# Substitutions in a minibinder against an ABC transporter-related protein

The binder covers a largely hydrophobic stretch of β-strands, bordered by loops and helices, on an ABC transporter-related protein from the Terrabacteria group. Its single strand pairs with a target strand on each side, and its three helices rest on the surrounding surface. All structures and effects on binding described here are computed by a predictive model, not measured.

Target sequence: MLQTDSLFPWLTILDNCLLGLEIKKRKNPESVKNVIRLLDKYGLSEFKYKYPDSLSGGMKQRVALIRTLAINPSLLLLDEPYSALDYQTRLALSDDMYRIIKAEKKTAILITHDIAEAISMSDRVIVLSRRPANVKSIYEIKLSDKKNPIHNRKCIEFNDYYEKIWRDLDVYLQ

Starting binder: FKMIAWIGPDSEAAKKIDRGIEELVEDEGYTFEEALEELIEYFAERGDEELAEFVEELLEVVKRYQ

Predicted complex (target, then binder):
């Protein structure tokens, strides 16, 4: 479970990442070593004993993802992880998050209102209607030159998917 | 308005959720929320607590944005 900017400010970065393991009573030397491995792998080794206030927004998001990965979940849930950020910053962080998820060989569900994010990051998109939530459409995202989210936005097929999903979201005001 | 987007390889866990949603919504006429409620019960009955918890969290997020 991933929630953006939800780190506890009174805990160190390491302690934030270990919280799920403590709650589930799975904290042991091996699981702690794995958290440290993740922090080192993704450039946070020097920040293990620092607090969230010393991190940039992008670093906080990386820590939040590592916290989620710490419990070795079968699936990740990403709930609008960058909704408060400007477009350029969101694009960069989406690419970083995608890279980490793929490197750790995990499957994730991303919940988002950003059509471009959904198309560029995923293999399948479910479009939900308004209250009550119903499935309006399901799209298999097949991009002929798929790589990373920034590149994927330039693929030939991107605009067709964008237009289809845009229509499904019923953007006309009521 | 929200989209649910799948990232990464099709794990068995992801396939179970995906297929369950399709069947309940498209074949049985459930709303998305009703389908998730049914799946929570289904996974709990089979002892798959991790998947039941995941779908519970997904349902809570969906409810927050409706």
């Amino acid at each position: 479970m991933l929630q953006t900017d939800s780190l506890f400010p009174w805990l160190t970065i390491l302690d934030n990442c270990l919280l799920g393991l403590e709650i589930k009573k799975r904290k042991n030397p091996e699981s702690v070593k794995n958290v440290i491995r993740l922090l080192d792998k993704y450039g946070l080794s020097e920040f293990k004993y620092k607090y969230p206030d010393s991190l940039s927004g992008g670093m906080k998001q990386r820590v939040a993802l590592i916290r989620t990965l710490a419990i070795n979940p079968s699936l990740l849930l990403l709930d609008e992880p960058y909704s408060a950020l400007d477009y350029q910053t969101r694009l960069a962080l989406s690419d970083d998050m995608y890279r980490i998820i793929k490197a750790e060989k995990k499957t994730a569900i991303l919940i988002t209102h950003d059509i471009a994010e959904a198309i560029s990051m995923s293999d399948r998109v479910i479009v939900l209607s308004r209250r009550p939530a119903n499935v309006k459409s399901i799209y298999e995202i097949k991009l002929s030159d798929k790589k990373n989210p920034i590149h994927n936005r330039k693929c030939i097929e991107f605009n067709d998917y964008y237009e289809k999903i845009w229509r499904d979201l019923d953007v006309y005001l009521q | 308005f929200k989209m649910i987007a799948w990232i990464g390889p099709d794990s068995e866990a992801a396939k179970k959720i995906d297929r369950g949603i399709e069947e309940l919504v498209e074949d049985e006429g459930y709303t998305f929320e009703e389908a998730l409620e049914e799946l929570i019960e289904y996974f709990a009955e089979r002892g798959d607590e991790e998947l039941a918890e995941f779908v519970e969290e997904l349902l809570e997020v969906v409810k927050r944005y409706q």

Below, residues numbered up to 66 are the binder's, and higher numbers are the target's. Each variant is made from the current lead, initially the starting binder.

## Methionine 3 to tyrosine, tryptophan 6 to leucine, glycine 8 to leucine

Met3 lies among target residues including Thr112, Asp114 and Ile115. Trp6 rests against Ile109 and Arg124, while Gly8 makes little contact. The calculation disfavors this variant, so it is dropped. Tyr3 lacks the Asp114 contact, Leu6 keeps tryptophan's partners, and the Leu8 backbone bonds to Asp123. Neighboring binder residues lose contacts, suggesting a less well seated strand.

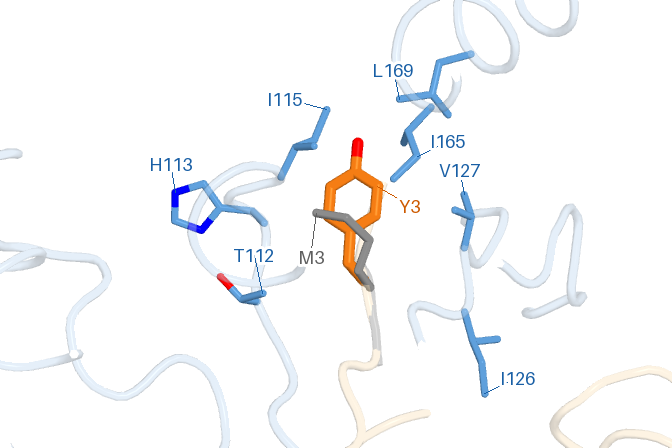
Methionine 3 to tyrosine, with the old side chain gray, the new one orange, and target residues including Thr112 and Ile115 blue. Throughout, dashed lines are the polar contacts of just the one model drawn; some don't hold up in repeat predictions, and the text doesn't count them.

## Lysine 2 to proline, glycine 8 to asparagine

Lys2 forms a salt bridge with Glu80 and a backbone bond with Leu128; Gly8, just past the strand, only grazes the target. Predicted affinity increases, making this the current lead. Pro2 gives up both bonds and lies against Ile111, Thr112 and His113. Asn8 hydrogen-bonds to Lys102, Lys106, Thr107 and Asp123, which may anchor the loop.

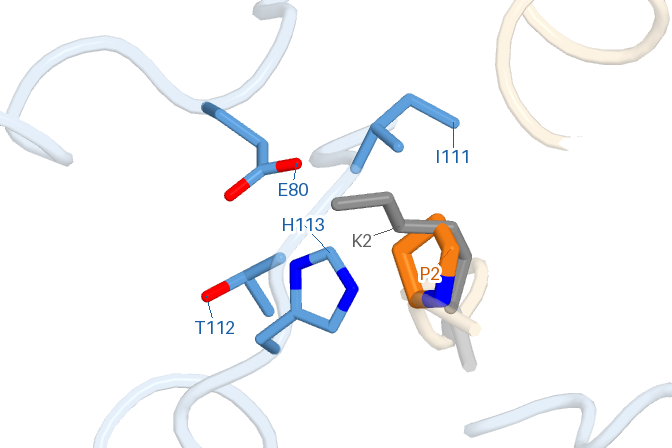
Lysine 2 to proline, beside target Glu80, Ile111 and His113.

## Methionine 3 to threonine, phenylalanine 32 to serine

Met3 reaches Ile115, Ala118 and Val125, while Phe32 in the second helix covers Leu128, Ala133 and Val135. The pair is predicted to be very damaging and is discarded. Both small polar replacements retain their backbone bonds but shed most of the packing, probably leaving hydrophobic surface uncovered.

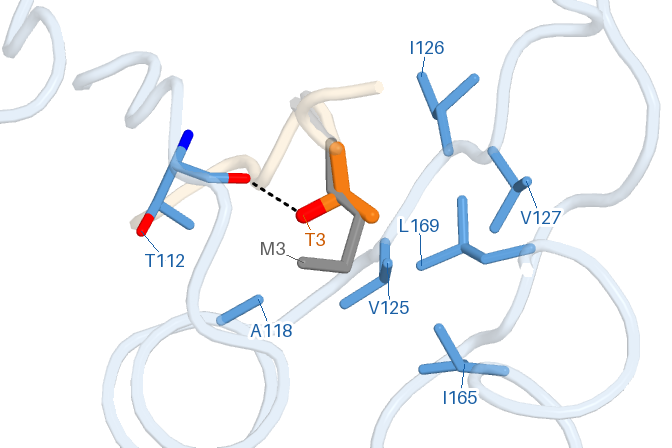
Methionine 3 to threonine, with target Thr112, Val125 and Leu169.

## Isoleucine 4 to phenylalanine, alanine 5 to tryptophan, isoleucine 17 to valine

On the strand, Ile4 touches Ile111 and Leu128, and Ala5 touches Ala118. Ile17 in the first helix just brushes Leu75. This combination is expected to hurt badly, and the lead stands. Trp5 gains contacts including Met121, but the binder's Ile7 loses Ala108 and Met121. The added bulk may crowd the strand.

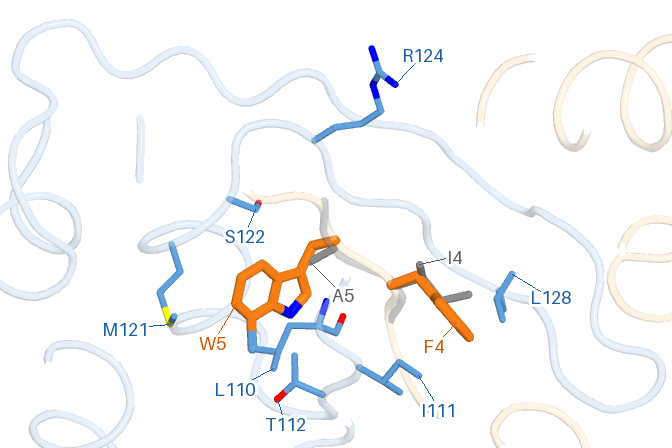
Alanine 5 to tryptophan and isoleucine 4 to phenylalanine, near target Leu110, Ile111 and Met121.

## Tyrosine 65 to asparagine

Tyr65, ending the third helix, hydrogen-bonds to Asp79 and Glu80 and leans on His113. The substitution is predicted to be harmless but offers no gain, so it is not kept. Asn65 hardly reaches these residues, suggesting that tyrosine's contacts contribute little.

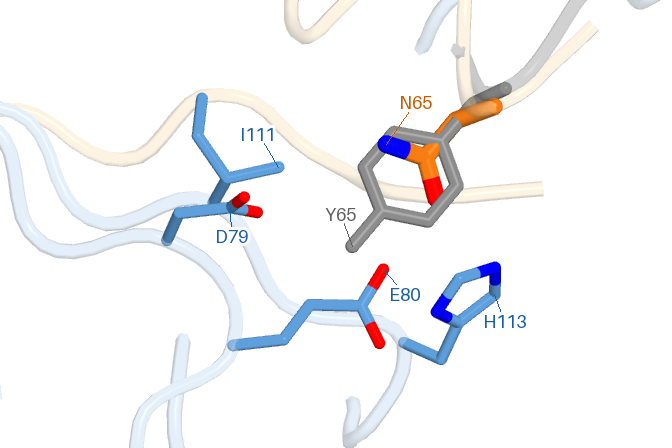
Tyrosine 65 to asparagine, near target Asp79, Glu80 and His113.

## Proline 2 to histidine, glutamate 50 to arginine, glutamine 66 to phenylalanine

Pro2 lies along Ile111 to His113, Glu50 in the third helix hydrogen-bonds to Ser74, and terminal Gln66 skims Arg131. Predicted affinity decreases, leaving the lead unchanged. His2 bonds to Glu80 and Phe66 meets Leu128, while Arg50 loses the Ser74 bonds. The contacts do not single out a cause.

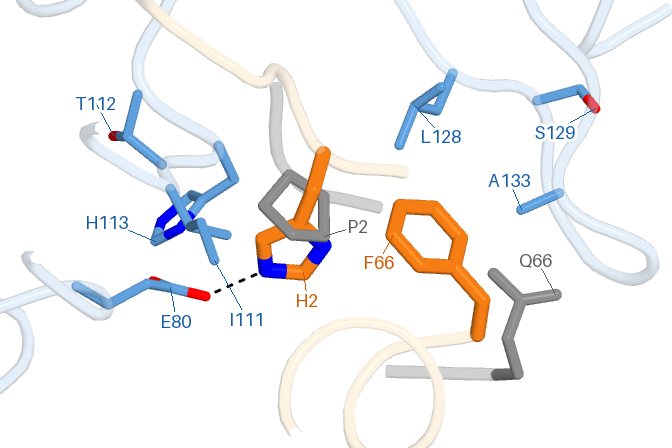
Proline 2 to histidine and glutamine 66 to phenylalanine, with target Glu80, Leu128 and Ala133.

## Phenylalanine 1 to glycine

Phe1 begins the strand, resting on Leu128. The calculation favors glycine, which joins the current lead. Gly1 makes little contact, but Pro2 now sits against Leu128 and pairs with its backbone. Removing the ring may let the strand's tip settle.

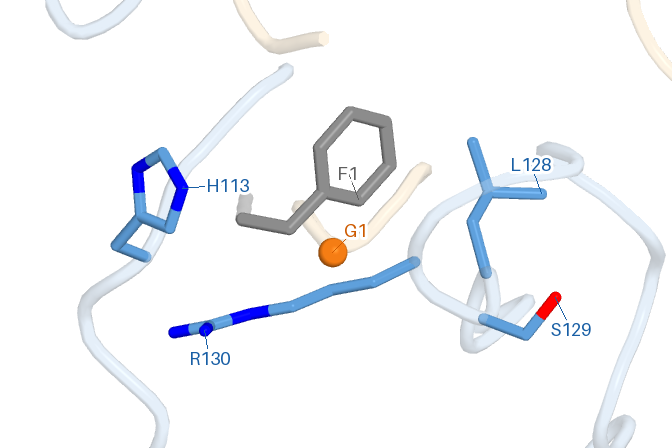
Phenylalanine 1 to glycine, near target Leu128, Ser129 and Arg130.

## Alanine 14 to threonine, phenylalanine 32 to histidine

Ala14 in the first helix scarcely reaches Leu75 and Thr107, whereas Phe32 covers the patch around Ala133. The variant is strongly disfavored by the calculation and is dropped. Thr14 stays peripheral, while His32 keeps only Val135 and loses the backbone bond to Ala133. The more polar ring is the likelier cause.

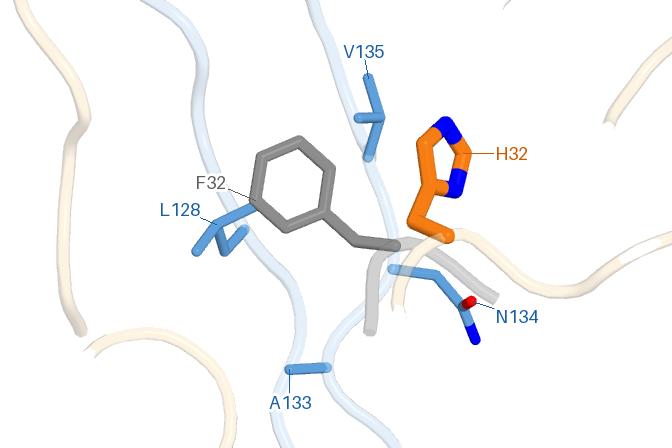
Phenylalanine 32 to histidine, with target Leu128, Ala133 and Val135.

## Glutamate 33 to isoleucine

Glu33 in the second helix has only glancing contact with Ala133. Predicted affinity is essentially unchanged, and the lead stays. Ile33 is similarly detached, probably too peripheral for its hydrophobicity to matter.

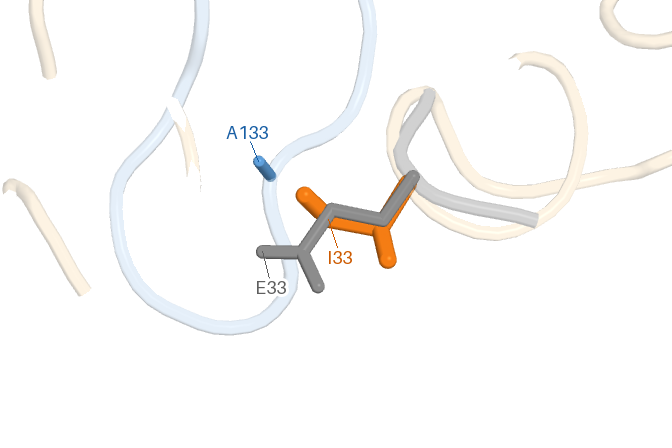
Glutamate 33 to isoleucine, near target Ala133.

## Methionine 3 to glutamine

Met3 occupies the pocket lined by Ile115, Ala118 and Val125. Glutamine is predicted to be tolerated, without a gain that would carry it forward. It retains those three contacts and hydrogen-bonds to the Ile115 backbone. Similar length and flexibility may let it stand in for methionine.

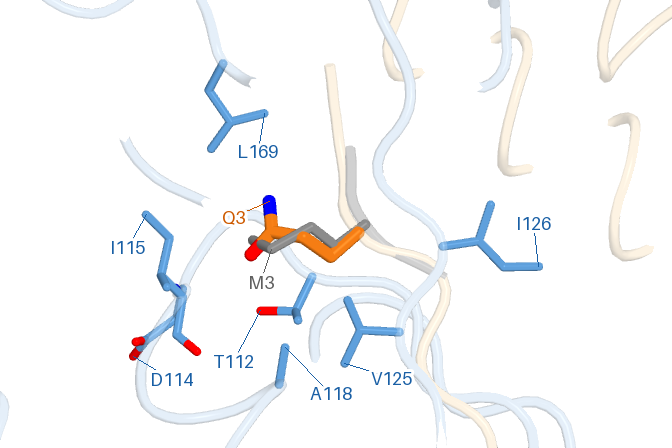
Methionine 3 to glutamine, among target Ile115, Ala118 and Val125.

## Isoleucine 4 to phenylalanine, alanine 13 to leucine

Ile4 sits among Ile109, Ile111, Ile126 and Leu128, and Ala13 in the first helix touches Leu75. Together the substitutions are predicted to be harmful, and neither is kept. Leu13 still meets Leu75, but Phe4 loses side-chain contact with Ile126. A rigid ring may fit this aliphatic cluster poorly.

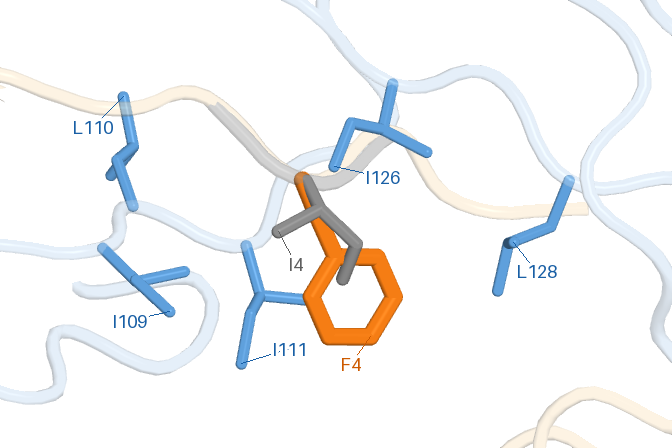
Isoleucine 4 to phenylalanine, among target Ile109, Ile111 and Ile126.

## Serine 11 to lysine, glutamate 50 to lysine

Loop residue Ser11 hydrogen-bonds to Thr107, as Glu50 does to Ser74. The calculation finds little difference, so the lead remains. Lys11 bonds to the Lys105 backbone, while Lys50 has no lasting target contact. The Ser74 bonds seem dispensable, unless gains elsewhere offset their loss.

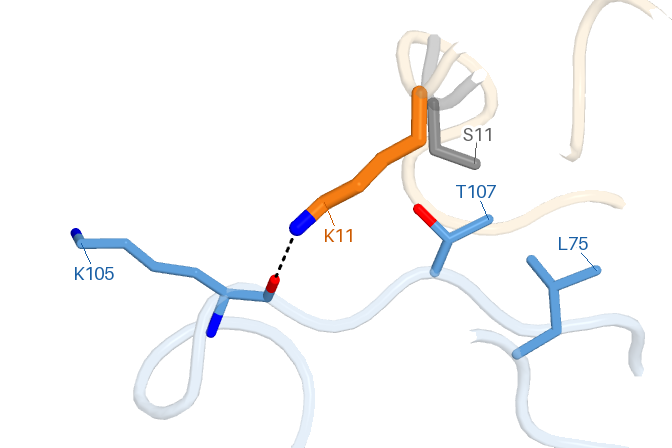
Serine 11 to lysine, near target Lys105 and Thr107.

## Isoleucine 4 to valine, tryptophan 6 to phenylalanine

Ile4 occupies its aliphatic cluster, and Trp6 spans Leu75, Thr107, Ile109 and Arg124. This pair is predicted to be advantageous and enters the current lead. Val4 touches Leu128, Phe6 lies between Ile109 and Ile126, and both keep their backbone bonds. The binder's Phe32 also reaches Ile126, so smaller side chains may allow a closer fit.

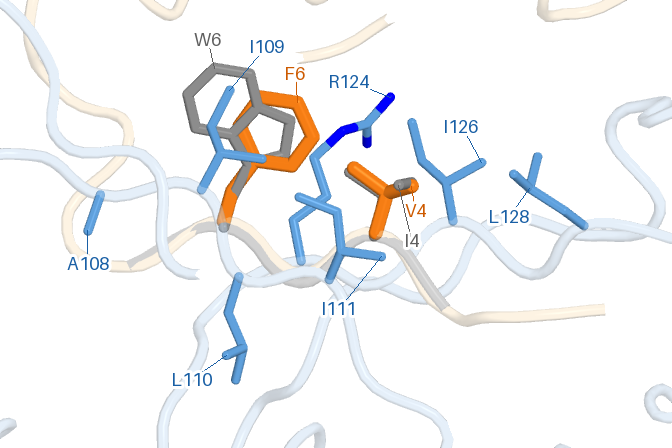
Tryptophan 6 to phenylalanine and isoleucine 4 to valine, with target Ile109, Ile126 and Leu128.

## Proline 9 to serine, aspartate 18 to leucine, tyrosine 65 to asparagine

Loop residue Pro9 touches Asp123, Asp18 in the first helix forms a salt bridge with Arg124, and Tyr65 bonds to Asp79 and Glu80. The set is expected to help, and all three are carried forward. Ser9 hydrogen-bonds to Asp123, Leu18 rests on Arg124 without the salt bridge, and Asn65 bonds to Asp79 and His113. Since Asn65 alone is predicted to be neutral in an earlier lead, the gain may come from the other two.

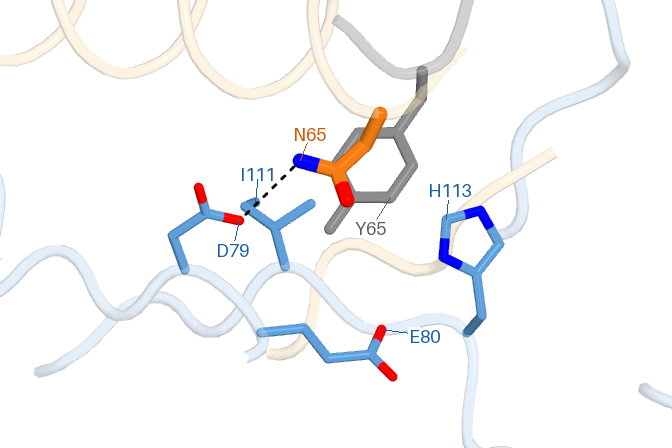
Tyrosine 65 to asparagine, beside target Asp79, Ile111 and His113.

## Phenylalanine 6 to asparagine

Phe6 contacts Ile109, Arg124 and Ile126. With asparagine, predicted affinity decreases, so phenylalanine stays. Asn6 preserves the backbone pairing and adds a bond to the Arg124 backbone, but this apparently cannot replace the lost hydrophobic packing.

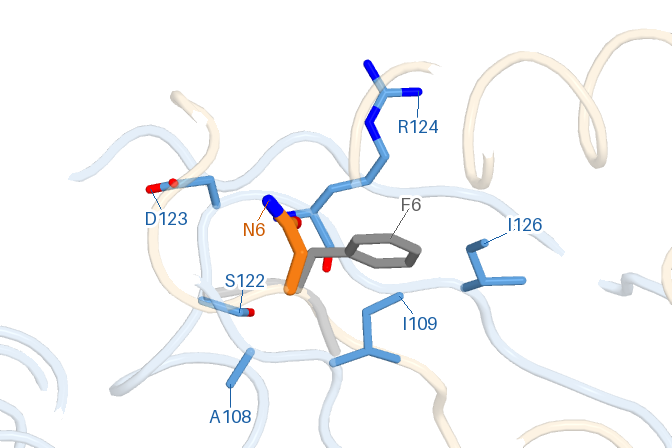
Phenylalanine 6 to asparagine, with target Ile109, Arg124 and Ile126.

## Valine 25 to isoleucine, phenylalanine 54 to tryptophan

Val25 in the first helix touches Val135, and Phe54 in the third covers Leu75, Leu76, Leu77 and Ile109. The calculation disfavors the pair, which is not adopted. Ile25 retains Val135. Trp54 bonds to the Leu75 backbone but loses Leu76, and the binder's Leu58 loses Ile109, possibly through crowding.

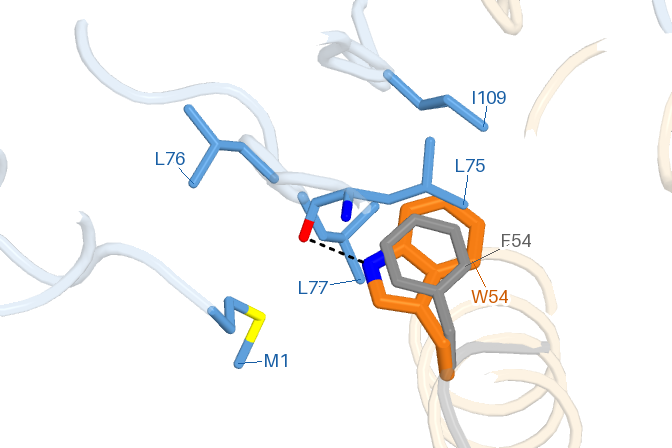
Phenylalanine 54 to tryptophan, near target Leu75, Leu77 and Ile109.

## The final design and what the target wants

The best design combines Gly1, Pro2, Val4, Phe6, Asn8, Ser9, Leu18 and Asn65. The calculation strongly favors it over the start and predicts its interface with confidence.

Final binder: GPMVAFINSDSEAAKKILRGIEELVEDEGYTFEEALEELIEYFAERGDEELAEFVEELLEVVKRNQ

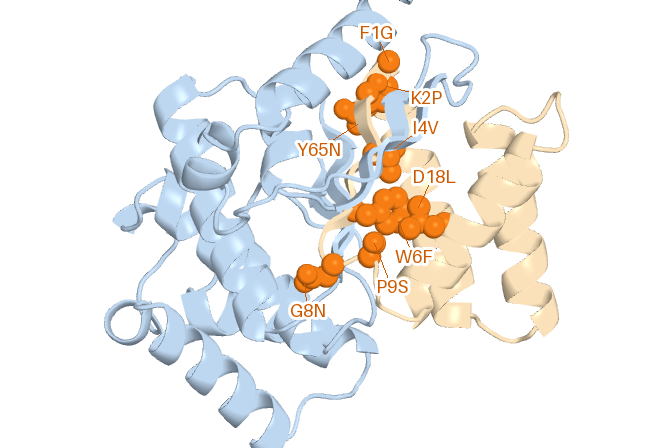
The final complex, with the target pale blue, the binder pale orange, and side chains that differ from the start as orange spheres.

The predictions favor a strand that pairs with the target's backbone through binder positions 2 to 7, with side chains sized to fit. Glycine is preferred to phenylalanine at 1, and either methionine or glutamine suits the pocket at 3. The favored pattern continues with valine at 4, alanine at 5, phenylalanine at 6 and isoleucine at 7, followed by hydrogen-bonding residues at 8 and 9. From the helices, Phe32 and Phe54 cover hydrophobic patches, while positions 33 and 65 tolerate the changes tried.

The predictions argue against asparagine at 6. Combined variants also suggest avoiding aromatic bulk at 3, 4 and 5, a short side chain at 3, polar residues at 32 and tryptophan at 54, although none of these is tested alone.